The starting design was an antibody Fv that lay across the helices of EsxD, a type VII secretion protein from Mycobacteriaceae.

The target sequence: MALLQVTPEMMRSTAQKIETALEHATVIANQYLANHEAMGAAWQGDGYMSSTNTAGKVQHGLVQATTYGNHLKDGLIKAAMMMEQHEMDASHSFSSFGAVST

The starting design: VH: EVQLLESGGGLVQPGGSLRLSCAASGFNFSGYAMSWVRQAPGKGLEWVSSILSDGSDTYYADSVKGRFTISRDNSKNTLYLQMNSLRAEDTAVYYCARMNYTDSSDPRYGTVWGQGTTVTVSS VL: QAVLTQPASLSASPGASASLTCTLRSGIIVGFENIYWYQQKPGSPPQYLLRYYSDSVKQQGSGVPSRFSGSKDASANAGILLISGLQSEDEADYYCMISQPGVRVFGGGTKLTVL

Modelled complex:
């Protein structure tokens, strides 16, 4: 079994894919909520009031999901940056001690 | 330290073509998505195009789709914009940008803009 | 209707606060969006200021003073850039931006004058 190694470039690529997924999710959310608002302009009653309560819960859930996705994206970028900085610091320490080079 | 330097701007007639370059230095170019943003004289900023770090996906503003092509050569640390079928409304300063929206306040990893290159499309 | 609407100009006194708005058009809910802010001084390229999604998900740009901050006004469907303790060097054009699938969209910009 080959050893899988995660690189800063892989972390940044994954963060970009998450950003794209979040953008698509927000378009779908906006379409759903806009359609519900248009329904209110044309329709009133108990069915609409029940669907308004449900739309509010869906909007809250979508805000929570996009919040989680943004935290994950930011975390991956921060992890990539920290790994890049650690690699740079190790290389500098090697040069400072006159360590073997190839 | 981190620098983006655009080149290739100039005067061109409507219907002509021009290729912009952006030389990157001071960072791991292949790890970042890159963008072109333009600004017509006396006007605001307009995003033009973006390309992912490995070149796998490209994105374009509707105003340039089908006429402009973004590309990158990660071995040369260079971003390109091929502009065809140029029109007067393409007249602008073109900025190369590393728009990493999630980076920290460390300037080695944050958002960076070049100084711009001017494209003038005139009869 | 423009995707992002910013007032063309705003004036404020040194030491005061300025509140710059970025209103999203109907059909784009501000609560779902990362709002990006840029500053541009005459003859210079834009510079990134900050990104605001929520109080727990935000980022300050490199070297940007803490007197610059972001927020949202959900009732106005707007992102807000707050600049407190205004200084003469804050006189500039300010742009907001959002991402949509496959595109980035800038507002028209606000010219801030510090009198």
């Amino acid at each position: 079994m080959a050893l899988l190694q995660v690189t800063p470039e892989m972390m940044r690529s994954t963060a970009q894919k998450i950003e794209t997924a979040l953008e698509h999710a927000t378009v779908i959310a906006n379409q759903y909520l806009a359609n519900h608002e248009a329904m209110g302009a044309a329709w009133q009653g108990d069915g609409y009031m029940s669907s308004t309560n449900t739309a509010g819960k869906v909007q809250h859930g979508l805000v929570q999901a996009t919040t989680y996705g943004n935290h994950l994206k930011d975390g991956l970028i921060k992890a990539a940056m920290m790994m890049e900085q650690h690699e740079m610091d190790a290389s500098h320490s090697f040069s400072s001690f006159g360590a073997v080079s190839t | 330290e981190v620098q983006l330097l655009e080149s290739g701007g100039g005067l061109v007639q409507p219907g002509g073509s021009l290729r912009l370059s952006c030389a990157a230095s001071g960072f791991n170019f292949s790890g970042y998505a890159m963008s072109w943003v333009r600004q017509a004289p006396g006007k605001g900023l307009e995003w033009v195009s973006s390309i992912l770090s490995d070149g796998s996906d490209t994105y374009y503003a509707d105003s340039v789709k089908g006429r402009f092509t973004i590309s990158r050569d990660n071995s040369k640390n260079t971003l390109y914009l091929q502009m065809n079928s140029l029109r007067a409304e393409d007249t602008a300063v073109y900025y190369c940008a590393r728009m990493n929206y999630t980076d920290s306040s460390d300037p080695r990893y944050g958002t960076v803009w070049g100084q711009g290159t001017t494209v003038t499309v005139s009869s | 209707q423009a995707v992002l609407t910013q007032p063309a100009s705003l004036s404020a006194s040194p030491g005061a606060s300025a509140s710059l708005t970025c209103t999203l058009r109907s059909g784009i809910i501000v609560g779902f969006e990362n709002i990006y802010w840029y500053q541009q001084k005459p003859g210079s390229p834009p510079q990134y200021l900050l990104r605001y999604y929520s109080d727990s998900v935000k980022q300050q740009g490199s070297g940007v003073p803490s007197r610059f901050s972001g927020s949202k006004d959900a009732s106005a469907n707007a992102g807000i850039l707050l600049i407190s303790g205004l200084q003469s060097e804050d006189e500039a054009d300010y742009y907001c931006m959002i991402s949509q699938p496959g595109v980035r969209v800038f507002g028209g910009g606000t010219k801030l004058t510090v009198l």

All structures and binding effects here were predicted, and none was measured. Numbering ran sequentially along each chain.

The heavy-chain loops reached the target's Glu9, Arg12 and Gln16, along with Ile77, Met81 and Glu84. The light chain covered helical faces from Glu23 to Leu33 and from Gln59 to Asp74. Each step was made on the best design so far, the incumbent, and compared with it.

The first step, heavy-chain A33K+D106N, was predicted to boost binding. In CDR-H1, Ala33 had only grazed target Gln16, whereas the longer, positive lysine formed a salt bridge with Glu19. In CDR-H3, Asn106 settled against target Met81. Either edit could have outweighed the loss of heavy-chain Tyr32's hydrogen bond to target Arg12, and both were carried forward.

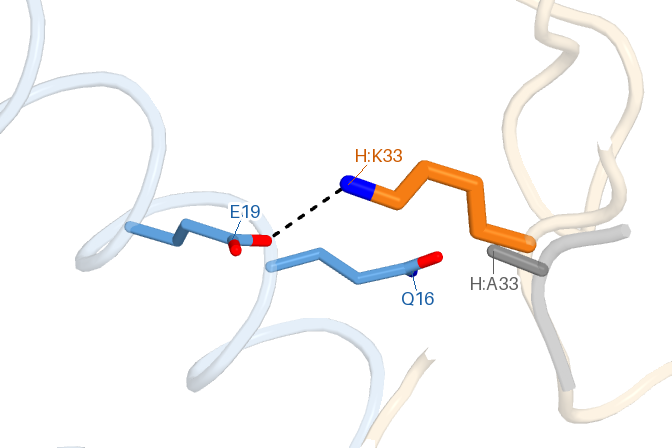
Heavy-chain A33K, with the old side chain gray, the new one orange, and target Gln16 and Glu19 blue. Each close-up shows one of several predicted models, with close polar atoms joined by dashes; the discussion ignores those that don't recur across predictions.

With heavy-chain N28S and light-chain F32L+P101A, predicted affinity was higher. Ser28 gave up a hydrogen bond to target Glu9, but heavy-chain Ser30 supplied one. Leu32 covered less than phenylalanine had, keeping target Thr26, Leu62 and Val63, while Ala101 gained a backbone hydrogen bond to target Glu23, plausibly because alanine has the amide hydrogen that proline lacks. No edit could be credited alone, and all three joined the incumbent.

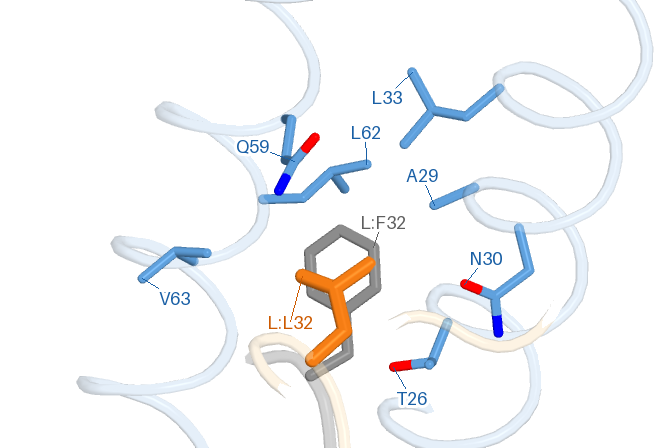
Light-chain F32L amid target Thr26, Ala29, Asn30, Leu33, Gln59, Leu62 and Val63.

Heavy-chain Y101M+R108D, in CDR-H3, was expected to reduce affinity. Tyr101 had brushed target Ile77 and Arg108 had rested against Met88. Neither replacement held a steady contact, which probably explained the decline, and the incumbent stayed.

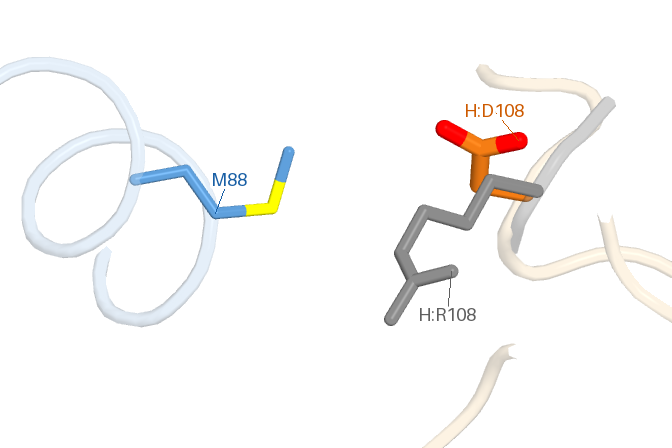
Heavy-chain R108D with target Met88.

Light-chain G27K+I29T left predicted binding about the same. In CDR-L1, position 27 remained peripheral, while Thr29 exchanged packing against target Leu33 for another hydrogen bond to Asn30. The trade appeared even and was not adopted.

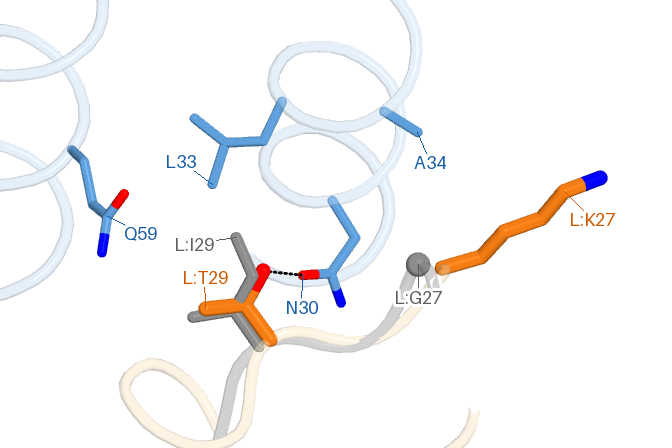
Light-chain G27K+I29T with target Asn30, Leu33, Ala34 and Gln59.

Heavy-chain L52R+S53F was predicted to diminish binding sharply. In CDR-H2, Arg52 hydrogen-bonded to target Ser13 but brought its positive charge close to Lys17. Phe53 leaned on target Ser13 and Gln16, losing serine's hydrogen bonds to the latter. Repulsion and lost polar pairing may both have contributed, and the pair was dropped.

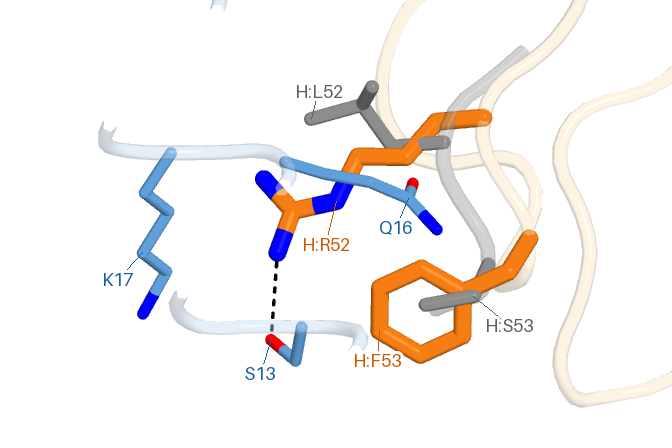
Heavy-chain L52R+S53F with target Ser13, Gln16 and Lys17.

For heavy-chain R108I with light-chain R51N, predicted affinity was far lower. The variant could not be placed reliably, so only the old contacts offered clues. Besides replacing the arginine against target Met88, this step removed a framework salt bridge to target Asp74, which neutral asparagine could not recreate. The incumbent stood.

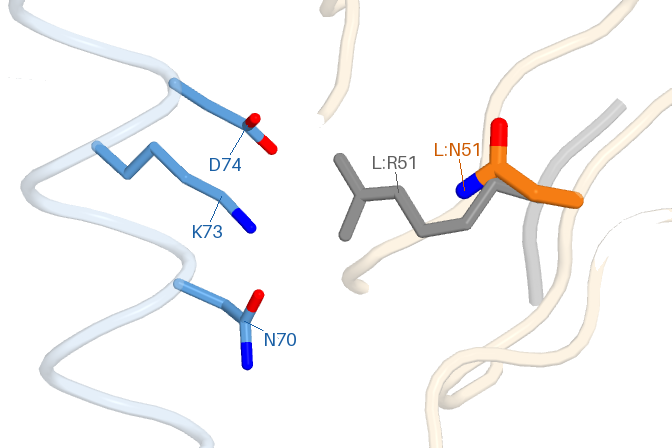
Light-chain R51N with target Asn70, Lys73 and Asp74.

Heavy-chain S53A+R108S was expected to reduce affinity. Ala53 kept the backbone hydrogen bond to target Gln16 but lacked the hydroxyl for the side-chain bond, and Ser108 did not hold target Met88. Either loss might have mattered, and neither edit was kept.

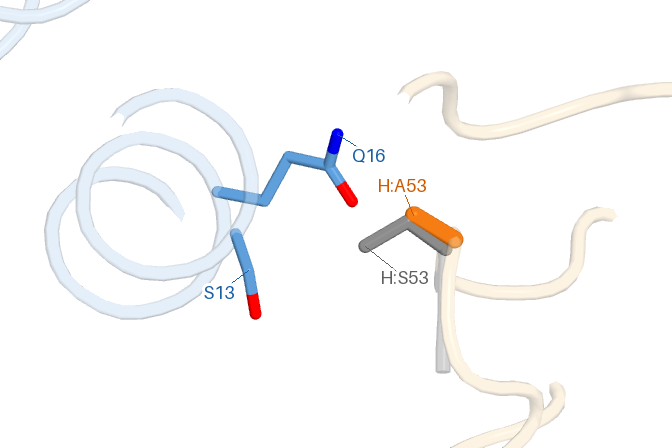
Heavy-chain S53A with target Ser13 and Gln16.

Heavy-chain S30H with light-chain S99R lowered predicted affinity. His30 still hydrogen-bonded to target Glu9, and Arg99, in CDR-L3, exchanged a hydrogen bond to target Glu23 for packing and a salt bridge to Glu19. Heavy-chain Arg108 lost its hold on target Met88, but the contacts gave no clear explanation. The incumbent remained.

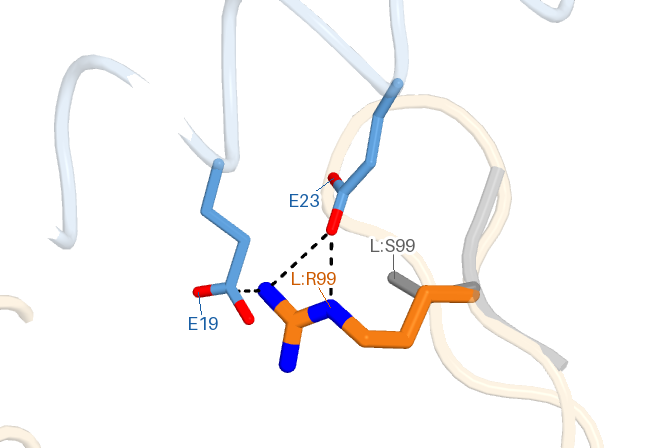
Light-chain S99R with target Glu19 and Glu23.

Heavy-chain S53R with light-chain E33Q was predicted to diminish binding. Arg53 lay against target Ser13 without the bonds to Gln16, and Gln33 lost the hydrogen bond that glutamate had made to target Asn30. Both chains seemed to have shed useful polar contacts, and the edits were set aside.

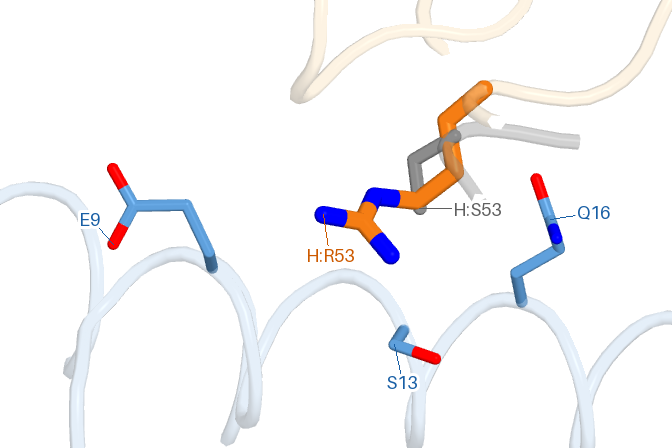
Heavy-chain S53R with target Glu9, Ser13 and Gln16.

After light-chain G27I+I29Y, predicted affinity was essentially unchanged. Ile27 gained packing against target Ala34, while Tyr29 kept the backbone bond to target Asn30 but let go of Leu33. Gains and losses may have cancelled, and the incumbent held.

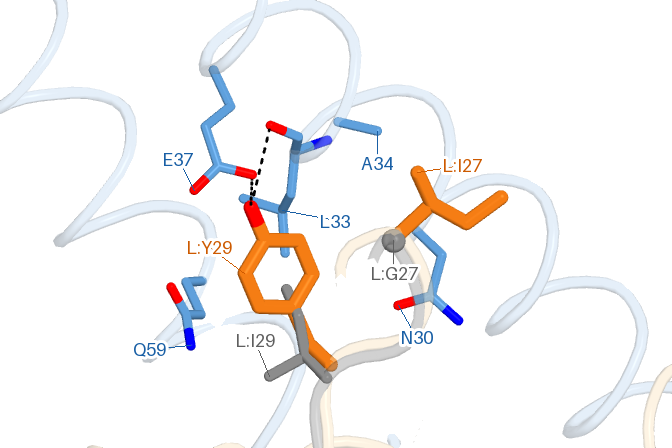
Light-chain G27I+I29Y with target Asn30, Leu33, Ala34, Glu37 and Gln59.

Heavy-chain G31N with light-chain I28E+R51H was expected to reduce affinity greatly, and was discarded. No dependable binding geometry emerged. Gly31 and Ile28 had made only glancing contacts, so suspicion fell again on the loss of Arg51's salt bridge to target Asp74, although that edit was not isolated.

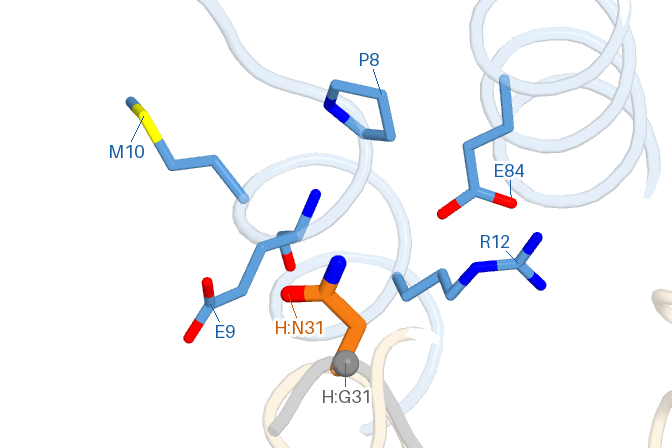
Heavy-chain G31N, overlaid on the incumbent's pose, with target Pro8, Glu9, Met10, Arg12 and Glu84.

With heavy-chain S53R and light-chain E33D+S99D, predicted affinity was much lower, and the incumbent stayed. The original residues had hydrogen-bonded to target Gln16, Asn30 and Glu23, respectively. Asp99 might also have been repelled by target Glu23, but the modelled complex was too uncertain to tell.

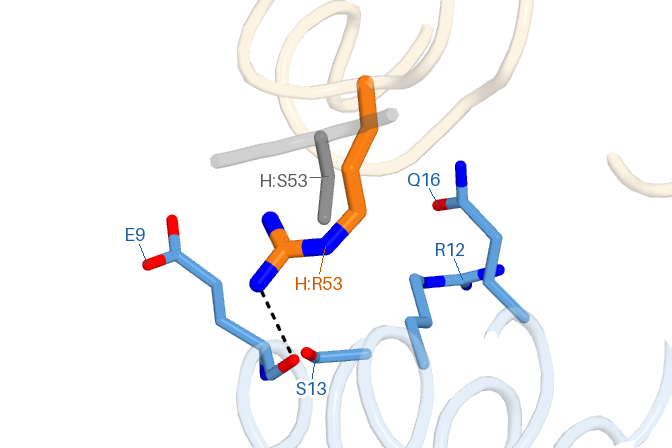
Heavy-chain S53R with target Glu9, Arg12, Ser13 and Gln16.

Light-chain N34L+G102H was predicted to diminish binding severely. Leucine could not reproduce Asn34's hydrogen bond to target Asn70, and histidine may have crowded the spot where Gly102's backbone bonded to target Glu23. Without a trustworthy placement, these remained inferences. Neither edit was retained.

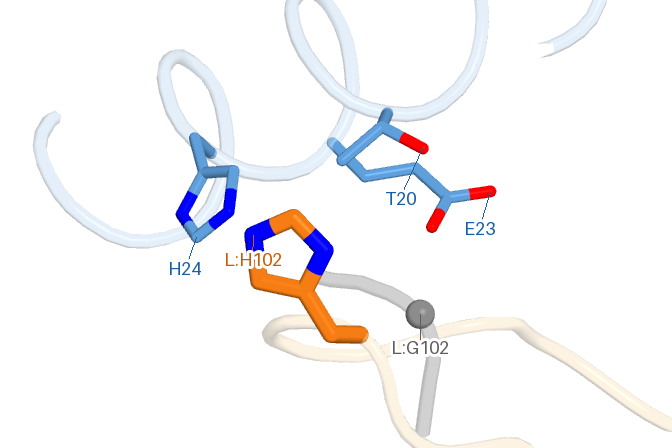
Light-chain G102H, overlaid on the incumbent's pose, with target Thr20, Glu23 and His24.

Heavy-chain G31N+R108M gave lower predicted affinity. Asn31 pressed against target Glu9, but its neighbours Ser30 and Tyr32 lost their hydrogen bonds to target Glu9 and Arg12, and Met108 did not keep the contact with target Met88. New light-chain bonds to target Thr67 and His71 apparently failed to compensate, and the incumbent stood.

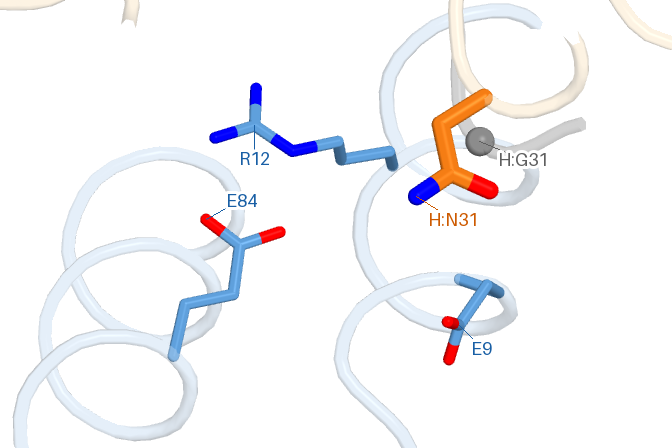
Heavy-chain G31N with target Glu9, Arg12 and Glu84.

Light-chain I29L+L32V was expected to leave affinity about level. Leu29 shifted from target Asn30 and Leu33 to Gln59, while Val32 still met target Thr26, Leu62 and Val63. That largely nonpolar patch seemed to tolerate a smaller hydrophobic side chain, but the incumbent was not displaced.

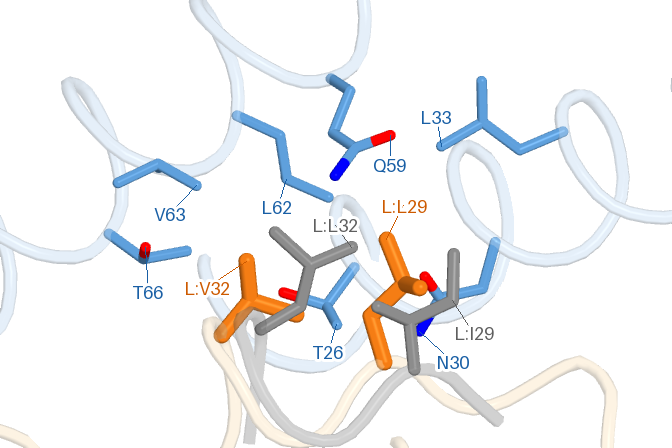
Light-chain I29L+L32V with target Thr26, Asn30, Leu33, Gln59, Leu62 and Val63.

Heavy-chain L52I+S56N made little difference to predicted binding. Ile52 skimmed target Gln16 much as leucine had, and Asn56 lost serine's hydrogen bond to target Lys17, suggesting that this bond counted for little. The edits were not taken up.

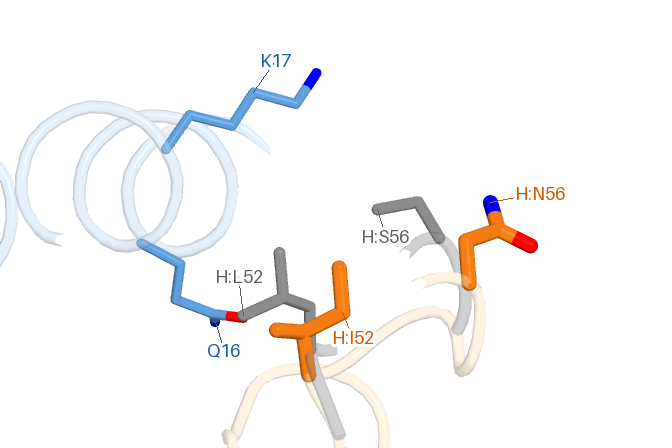
Heavy-chain L52I+S56N with target Gln16 and Lys17.

For light-chain E33R+S56Y, predicted affinity was lower. Arg33 reversed the charge and traded the hydrogen bond to target Asn30 for contact with Thr26, while Tyr56, in CDR-L2, only brushed target His71. The lost bond was a plausible cause, and the incumbent remained.

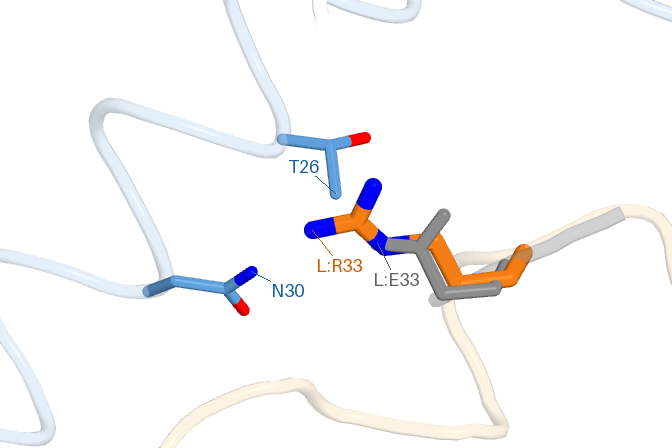
Light-chain E33R with target Thr26 and Asn30.

Light-chain L32F+S99G was expected to enhance affinity. The returning phenylalanine kept leucine's contacts and spread over target Ala29, Asn30, Leu33 and Gln59. Gly99 gave up a hydrogen bond to target Glu23, but light-chain Arg104 gained salt bridges to target Glu19 and Glu23, perhaps because glycine left it room. The contributions could not be separated, and both edits were kept.

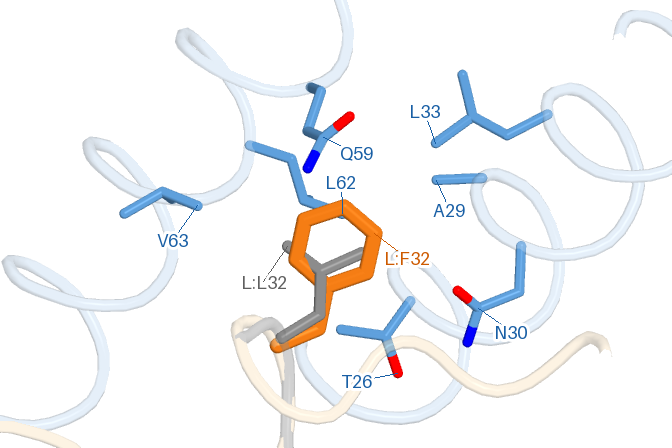
Light-chain L32F amid target Thr26, Ala29, Asn30, Leu33, Gln59, Leu62 and Val63.

That variant was the best overall, with a confidently modelled interface and far higher predicted affinity than the start. It differed from the start by heavy-chain N28S+A33K+D106N and light-chain S99G+P101A.

The final design: VH: EVQLLESGGGLVQPGGSLRLSCAASGFSFSGYKMSWVRQAPGKGLEWVSSILSDGSDTYYADSVKGRFTISRDNSKNTLYLQMNSLRAEDTAVYYCARMNYTDSSNPRYGTVWGQGTTVTVSS VL: QAVLTQPASLSASPGASASLTCTLRSGIIVGFENIYWYQQKPGSPPQYLLRYYSDSVKQQGSGVPSRFSGSKDASANAGILLISGLQSEDEADYYCMIGQAGVRVFGGGTKLTVL

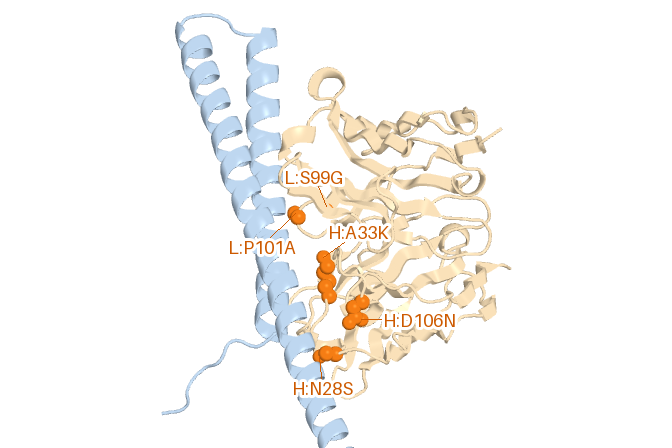
The final complex, with the target pale blue, the binder pale orange and side chains that differ from the start as orange spheres.

So what did EsxD want from a binder? The predictions favored positive side chains opposite its acids: heavy-chain Lys33 at Glu19, light-chain Arg104 at Glu19 and Glu23, and light-chain Arg51 at Asp74. They favored a hydrophobic residue at light-chain position 32, phenylalanine in the best design, and CDR-H3 packing around target Met81. Hydrogen bonding was well served by heavy-chain Ser53 and light-chain Glu33 and Asn34, facing target Gln16, Asn30 and Asn70, while small residues at light-chain positions 99, 101 and 102 suited the approach to target Glu23.

The predictions disfavored variants that put bulk at heavy-chain position 53, brought like charges together, or replaced light-chain Arg51, light-chain Glu33 or heavy-chain Arg108. Because every step combined edits, the patterns that recurred were firmer guides than the apparent effect of any single substitution.